# Designing a minibinder against a Haemonchus contortus effector protein

A tyrosine sat at the centre of the modelled binding site, between a hydrophobic groove and a cluster of arginines. It belonged to the target, the secreted RxLR effector peptide protein of Haemonchus contortus. All structures here were computed, and the binding outcomes were judged from those models rather than measured.

Target sequence: MHPGMFLVFGVLLLTSSVLSKNDNLDTIYKAIKDIIGFDQNELMKIREAVIAKKFGKQDHRLDSNLEKRRHDFVQTAKSLPRDARRFMYSLIHSGLNPKSKRPHFFKSWNRLESKYRGKISKDSCSILLKKFPGLAKYKICTA

The starting binder, 79 residues long, faced the site with its second and third helices.

Starting sequence: EEAERAFREALERFRRIKERARRSGGSGASALADQFEFLKFFLGLSSNPSENLEELEDLVDFLEEELEEEEEEERERRR

The two are predicted to dock like this:
Amino acid sequence: MHPGMFLVFGVLLLTSSVLSKNDNLDTIYKAIKDIIGFDQNELMKIREAVIAKKFGKQDHRLDSNLEKRRHDFVQTAKSLPRDARRFMYSLIHSGLNPKSKRPHFFKSWNRLESKYRGKISKDSCSILLKKFPGLAKYKICTA
Amino acid sequence: EEAERAFREALERFRRIKERARRSGGSGASALADQFEFLKFFLGLSSNPSENLEELEDLVDFLEEELEEEEEEERERRR
């Protein structure tokens, strides 16, 4: 077997592996930011506020800008049809447990995309794209 | 009233789902509870039963469906 044949096969295997890395958690957080406008740090601040409230720590508050943006998102999300709302639940949920050693509700962007592509009605996709134009970058509502 | 009773029933449904997760793996129940509290807060569903009942029920359905998918995947890995 020639050394050049091993190099060619090695390069092909490496390129396939690199392509599969686009499914990592950084892709999920980029999608959440692009679609609903919250980055990872902001989601963690909201999570910390929820935990603090659960334990009765009334002094821990979101800053007023982040709380206003969360409230605005809530008003927008309430107007969504059920199938669109389910996609939003799944999107937000995917950002909550980025480093789980146990079975998780969601493990990669490709799994979330596969679950919802073609599963949201045409009318609901029109509403989603109007309210969340960043969704157009992703293969959820391309049909 | 009926809206308040239905709201509490939805919360009780979630408690039963959490107990099922505890039986299946132990650590999954804590994660599920944290996810429920986060999503309730993020989505403004913690109060006002007449205004939020449908959305709360839908969230509980969503989390139950996600748990069922995870349990099915776990069974396939164990076979």

Each trial changed the current lead, meaning the best binder up to that point.

1. Phe38Leu + Leu67Phe left predicted binding about the same and was not kept. On helix 2, Phe38 had rested against target Ile46, Arg47, Ile92 and Leu96, whereas the smaller leucine reached Arg47 and Val50. Binder position 67 made no lasting contact in either form.

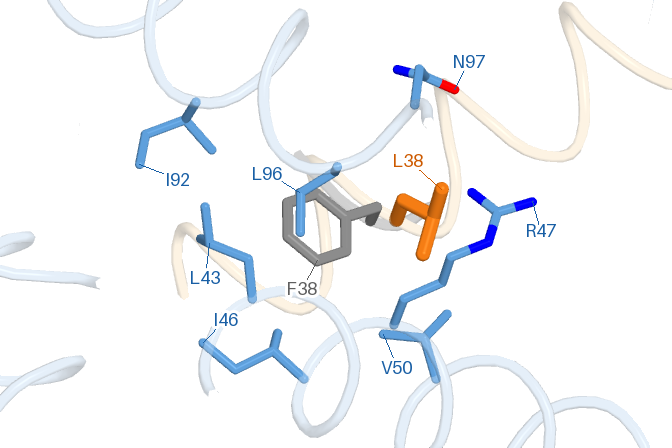
Phe38Leu, with the old side chain gray, the new one orange and target residues, including Arg47 and Val50, blue. Dashes in these pictures mark polar contacts in a single prediction; some don't hold up in repeat predictions, and the text doesn't count them.

2. Asp58Ala came out behind in the prediction and was dropped. The helix 3 aspartate had formed salt bridges with target Arg82, Arg85 and Arg86 and leaned on the central tyrosine, Tyr89. Alanine only grazed this cluster, so the lost charge pairing probably explained the setback.

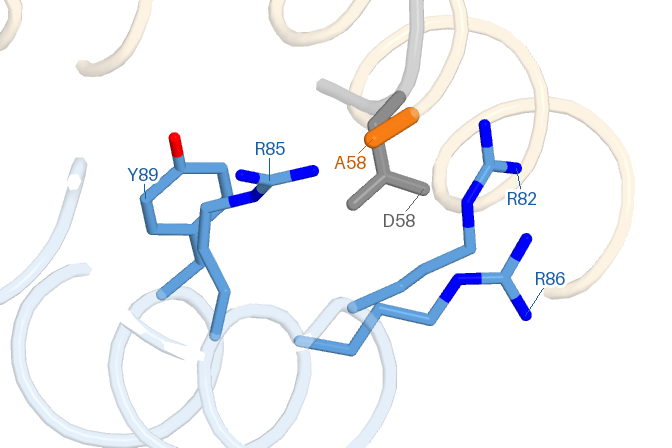
Asp58Ala beside target Arg82, Arg85, Arg86 and Tyr89.

3. Leu32Tyr + Leu59Tyr was predicted to impair binding and was discarded. Binder position 32 lost a faint contact with target Phe105, position 59 loosened against target Tyr89, and the binder shifted. The larger rings may have fitted poorly, though neither was tested alone.

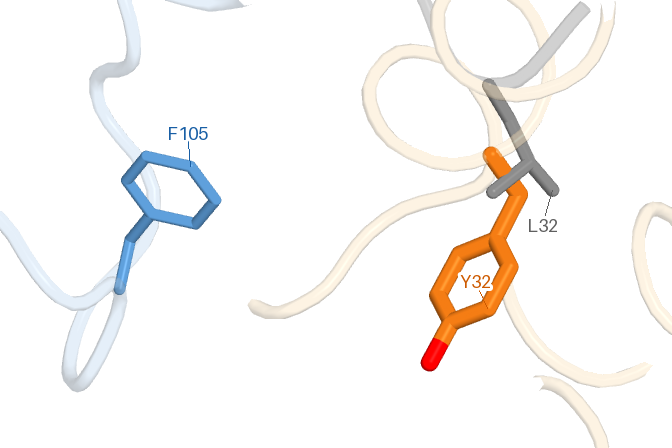
Leu32Tyr with target Phe105.

4. Phe42Arg came out far behind in the prediction and was rejected. This helix 2 ring had nestled among the target's Phe38, Leu43, Ile46, Phe73 and Ile92. With arginine, the binder could not be placed reliably, plausibly because burying a charge in so greasy a pocket is costly.

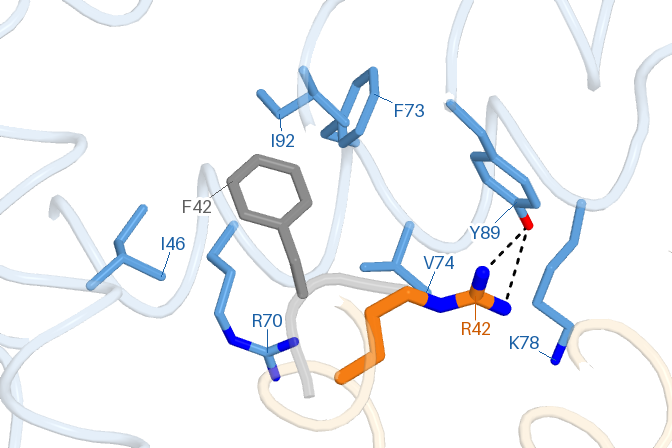
Phe42Arg with target Ile46, Phe73 and Ile92.

5. Ser27Pro was predicted to improve binding and became the current lead. Serine's hydrogen bond to target Arg102 vanished, and proline found no steady partner. The binder moved, bringing its Phe38 against target Val50 and Ile51. Proline may have stiffened the start of helix 2, but the contacts did not explain the gain.

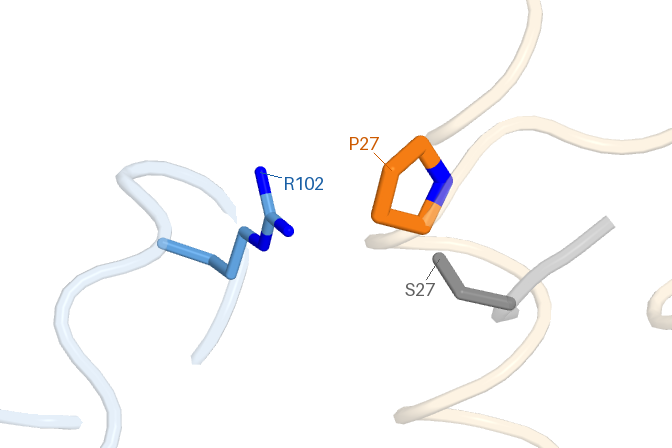
Ser27Pro with target Arg102, the old binder overlaid on the new pose.

6. Phe41Trp + Phe62Lys fell far behind in the prediction and was set aside. Binder Phe41 had lain against target Lys54, and binder Phe62 against target Arg86. No dependable arrangement emerged afterwards, leaving crowding by tryptophan and repulsion between the new lysine and Arg86 as possible causes.

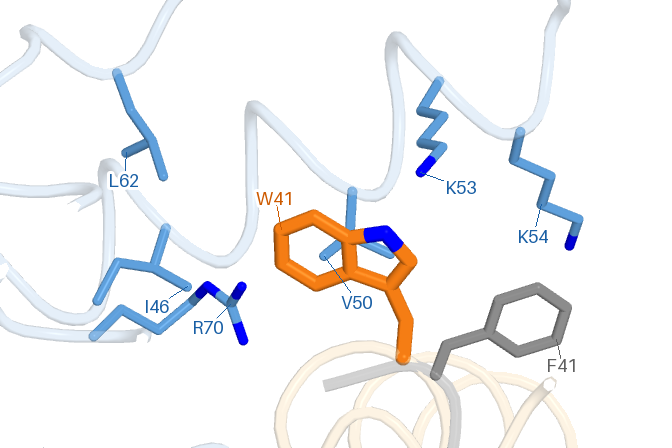
Phe41Trp with target Ile46, Val50 and Lys54.

7. Phe62Asp + Glu73Thr was predicted to impair binding greatly, so the current lead stood. Binder Asp62 gained a salt bridge to target Arg86, but binder Asp58 lost its own, and Thr73 scarcely reached target His104. A relocated salt bridge may have been poor compensation for an aromatic surface.

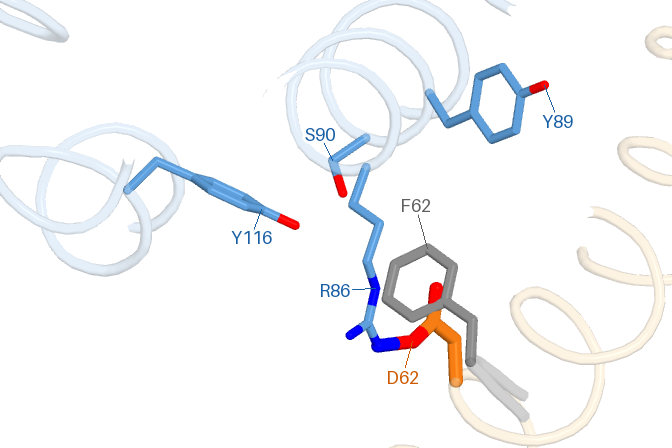
Phe62Asp with target Arg86, Tyr89 and Ser90.

8. Glu54Arg + Phe62Trp came out ahead in the prediction, and both changes were carried forward. Tryptophan kept the contact with target Arg86 and extended to Tyr89. Binder position 54 had no steady partner before or after, making the broader ring the likelier, though unproven, contributor.

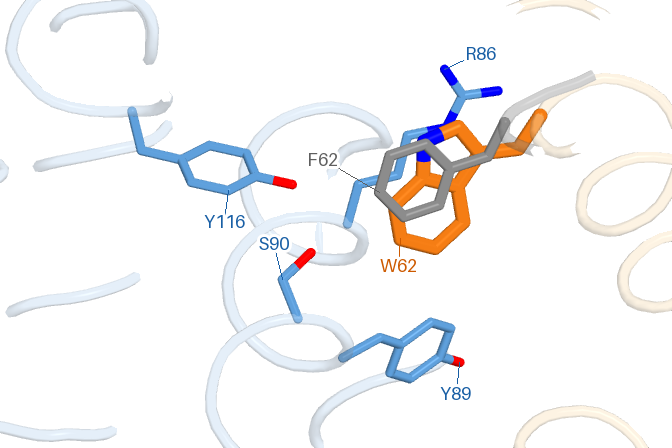
Phe62Trp with target Arg86, Tyr89 and Ser90.

9. With Trp62Gln + Glu65Gln, predicted binding dropped sharply, and neither change was kept. Gln62 hydrogen-bonded to target Ser90 but no longer covered Tyr89, while Gln65 gave up salt bridges to target Arg82 and Arg86. Losing the ring, the charge or both could have been responsible.

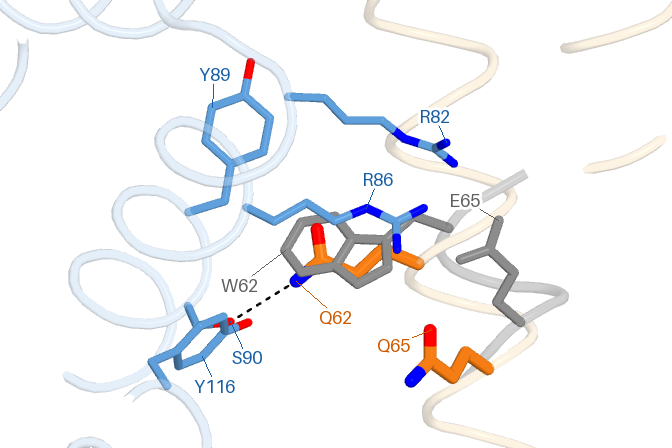
Trp62Gln + Glu65Gln with target Arg82, Arg86, Tyr89 and Ser90.

10. Gln35Asn + Leu43Phe was predicted to improve binding, and both changes joined the current lead. Gln35 had lain against target His93 and Phe105; as the binder shifted, Asn35 hydrogen-bonded to target Arg47 and His93. Binder Leu43 had touched target Val74 and Tyr89, whereas phenylalanine settled among Phe73, Ala77, Met88, Tyr89 and Ile92, apparently filling the groove more completely.

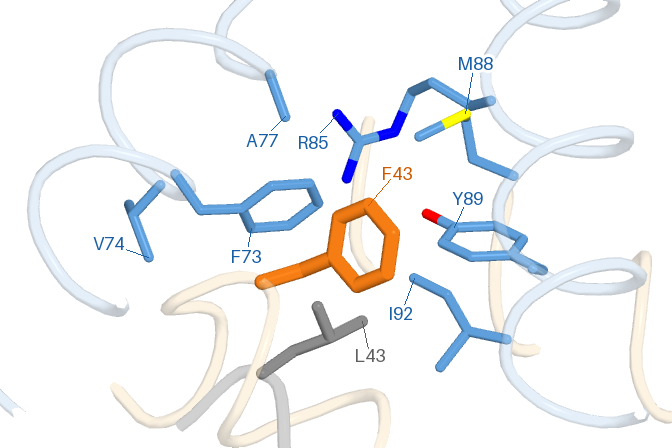
Leu43Phe with target Phe73, Ala77, Met88, Tyr89 and Ile92.

11. Ser30Met + Phe41His came out behind in the prediction and was dropped. Binder Phe41 had contacted target Ile46, Val50 and Arg70, of which histidine retained only Val50. Met30 merely brushed target Arg102. The smaller, more polar ring probably suited this patch less well.

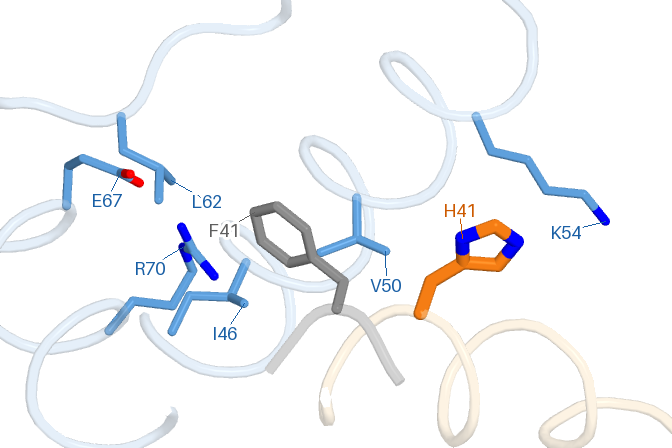
Phe41His with target Ile46, Val50 and Arg70.

12. Leu59Arg + Glu69Leu was predicted to impair binding severely and was rejected. Arg59 still lay against target Tyr89, but Leu69 lost glutamate's salt bridge to target Lys115, and binder Phe41 loosened its hold. Adding positive charge near an arginine-rich surface may have contributed.

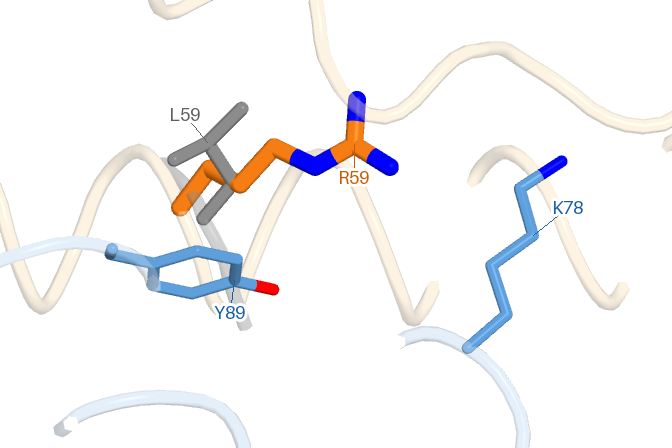
Leu59Arg with target Lys78 and Tyr89.

13. Glu37Ile + Asp61His finished far behind in the prediction and was discarded. Isoleucine lost a marginal contact with target Val50, and histidine forfeited the salt bridge to target Arg82. Both changes removed negative charge facing a basic target, a plausible cause of the decline.

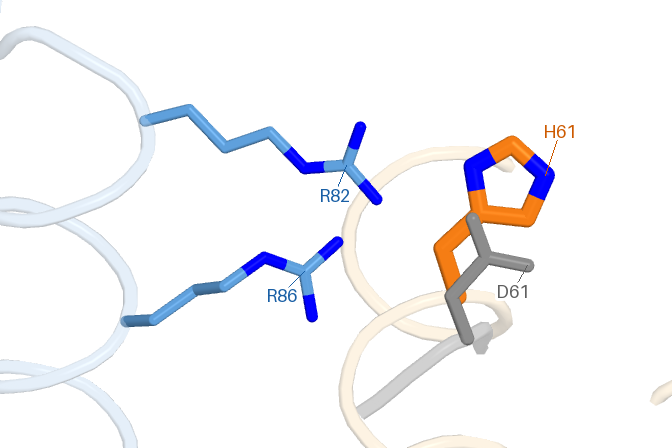
Asp61His with target Arg82 and Arg86.

14. Glu37Asp came out about level in the prediction, leaving the current lead in place. Glutamate had only skimmed target Val50, while aspartate formed a salt bridge with target Lys54. An extra ion pair can add little, perhaps because water competes for both partners.

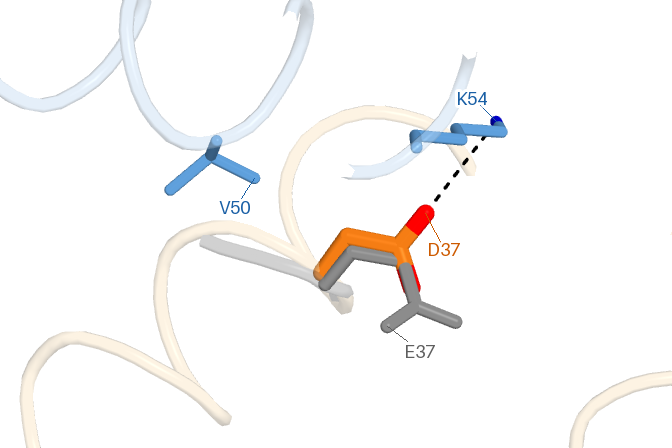
Glu37Asp with target Val50 and Lys54.

15. Glu51Leu + Glu69Ala made little difference to predicted binding and was not adopted. Binder position 51 still grazed target Lys78, and alanine lost the salt bridge to target Lys115. That bridge therefore seemed dispensable, pointing to Leu59Arg as the likelier problem in trial 12.

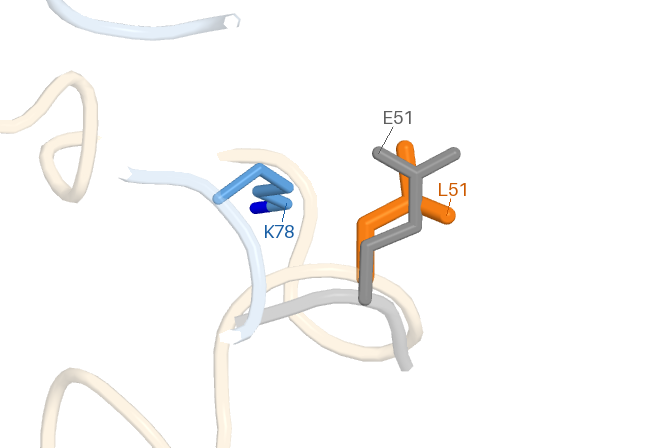
Glu51Leu with target Lys78.

16. Phe43Leu was predicted to impair binding, so phenylalanine stayed. Leucine held on to target Tyr89 but lost Phe73, Ala77, Met88 and Ile92. This reversal isolated one change from trial 10 and supported the value of the larger ring in the groove.

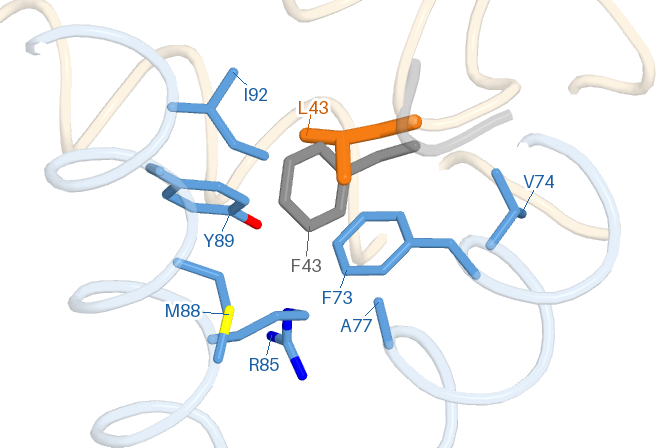
Phe43Leu with target Phe73, Ala77, Met88, Tyr89 and Ile92.

17. Leu45Gln + Glu55Asn came out far behind in the prediction and was set aside. Glu55 had rested on target Arg85 and made a backbone hydrogen bond with Tyr89; asparagine hardly reached either. Binder loop position 45 stayed peripheral, while binder Phe42 lost some pocket contacts, suggesting that the disturbance spread.

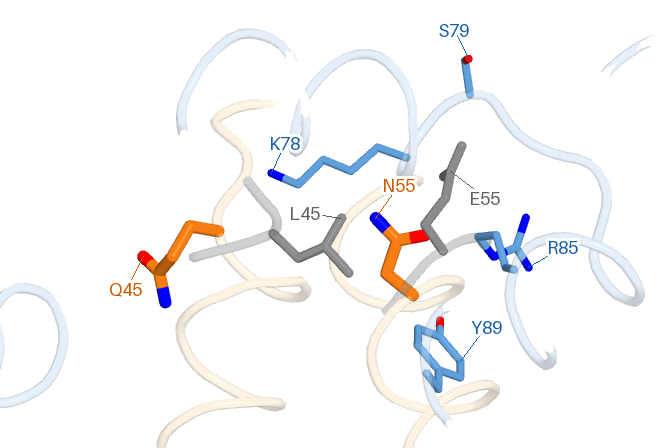
Leu45Gln + Glu55Asn with target Lys78, Arg85 and Tyr89.

18. Ala31Ser + Leu59Lys was predicted to impair binding greatly and was not kept. Serine lost alanine's light contacts with target His93 and Asn97. Lysine still lay against target Tyr89, as arginine had, so its charge may have mattered, although the contacts did not settle the cause.

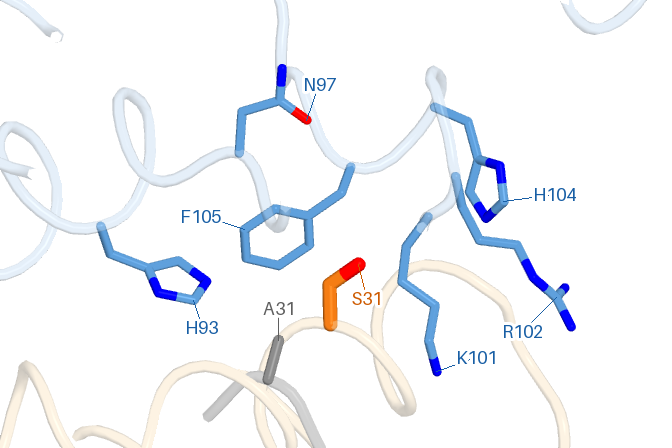
Ala31Ser with target His93 and Asn97.

The best design came from trial 10 and carried Ser27Pro + Gln35Asn + Leu43Phe + Glu54Arg + Phe62Trp. It came out far ahead of the start in the prediction, with a confidently modelled interface.

Final sequence: EEAERAFREALERFRRIKERARRSGGPGASALADNFEFLKFFFGLSSNPSENLRELEDLVDWLEEELEEEEEEERERRR

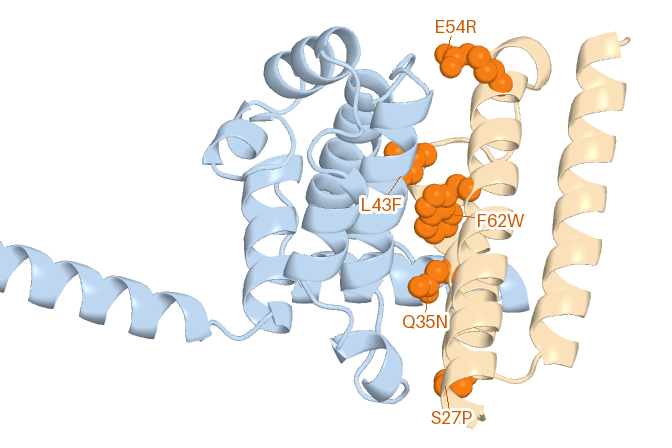
The final complex, with the target pale blue, the binder pale orange and side chains that differ from the start as orange spheres.

On binder helix 2, the predictions favored aromatic side chains at positions 41, 42 and 43, set against the target's hydrophobic groove. Single changes supported Phe42 and Phe43 most directly, while position 38 appeared to tolerate leucine. Pro27 helped without an obvious contact explanation, and Asn35 supplied hydrogen bonds but was never tested alone.

On helix 3, they favored a broad ring at position 62 and leucine at 59, both against target Tyr89, with acidic side chains at 55, 58, 61 and 65 facing the target's arginines. Of these, only Asp58 was tested in isolation. The more distant Glu69 seemed to matter less.

The predictions argued against putting a charge into the hydrophobic pocket, trading interface rings for polar side chains, placing bulky or basic residues at binder position 59, and removing the acids opposite the arginine cluster.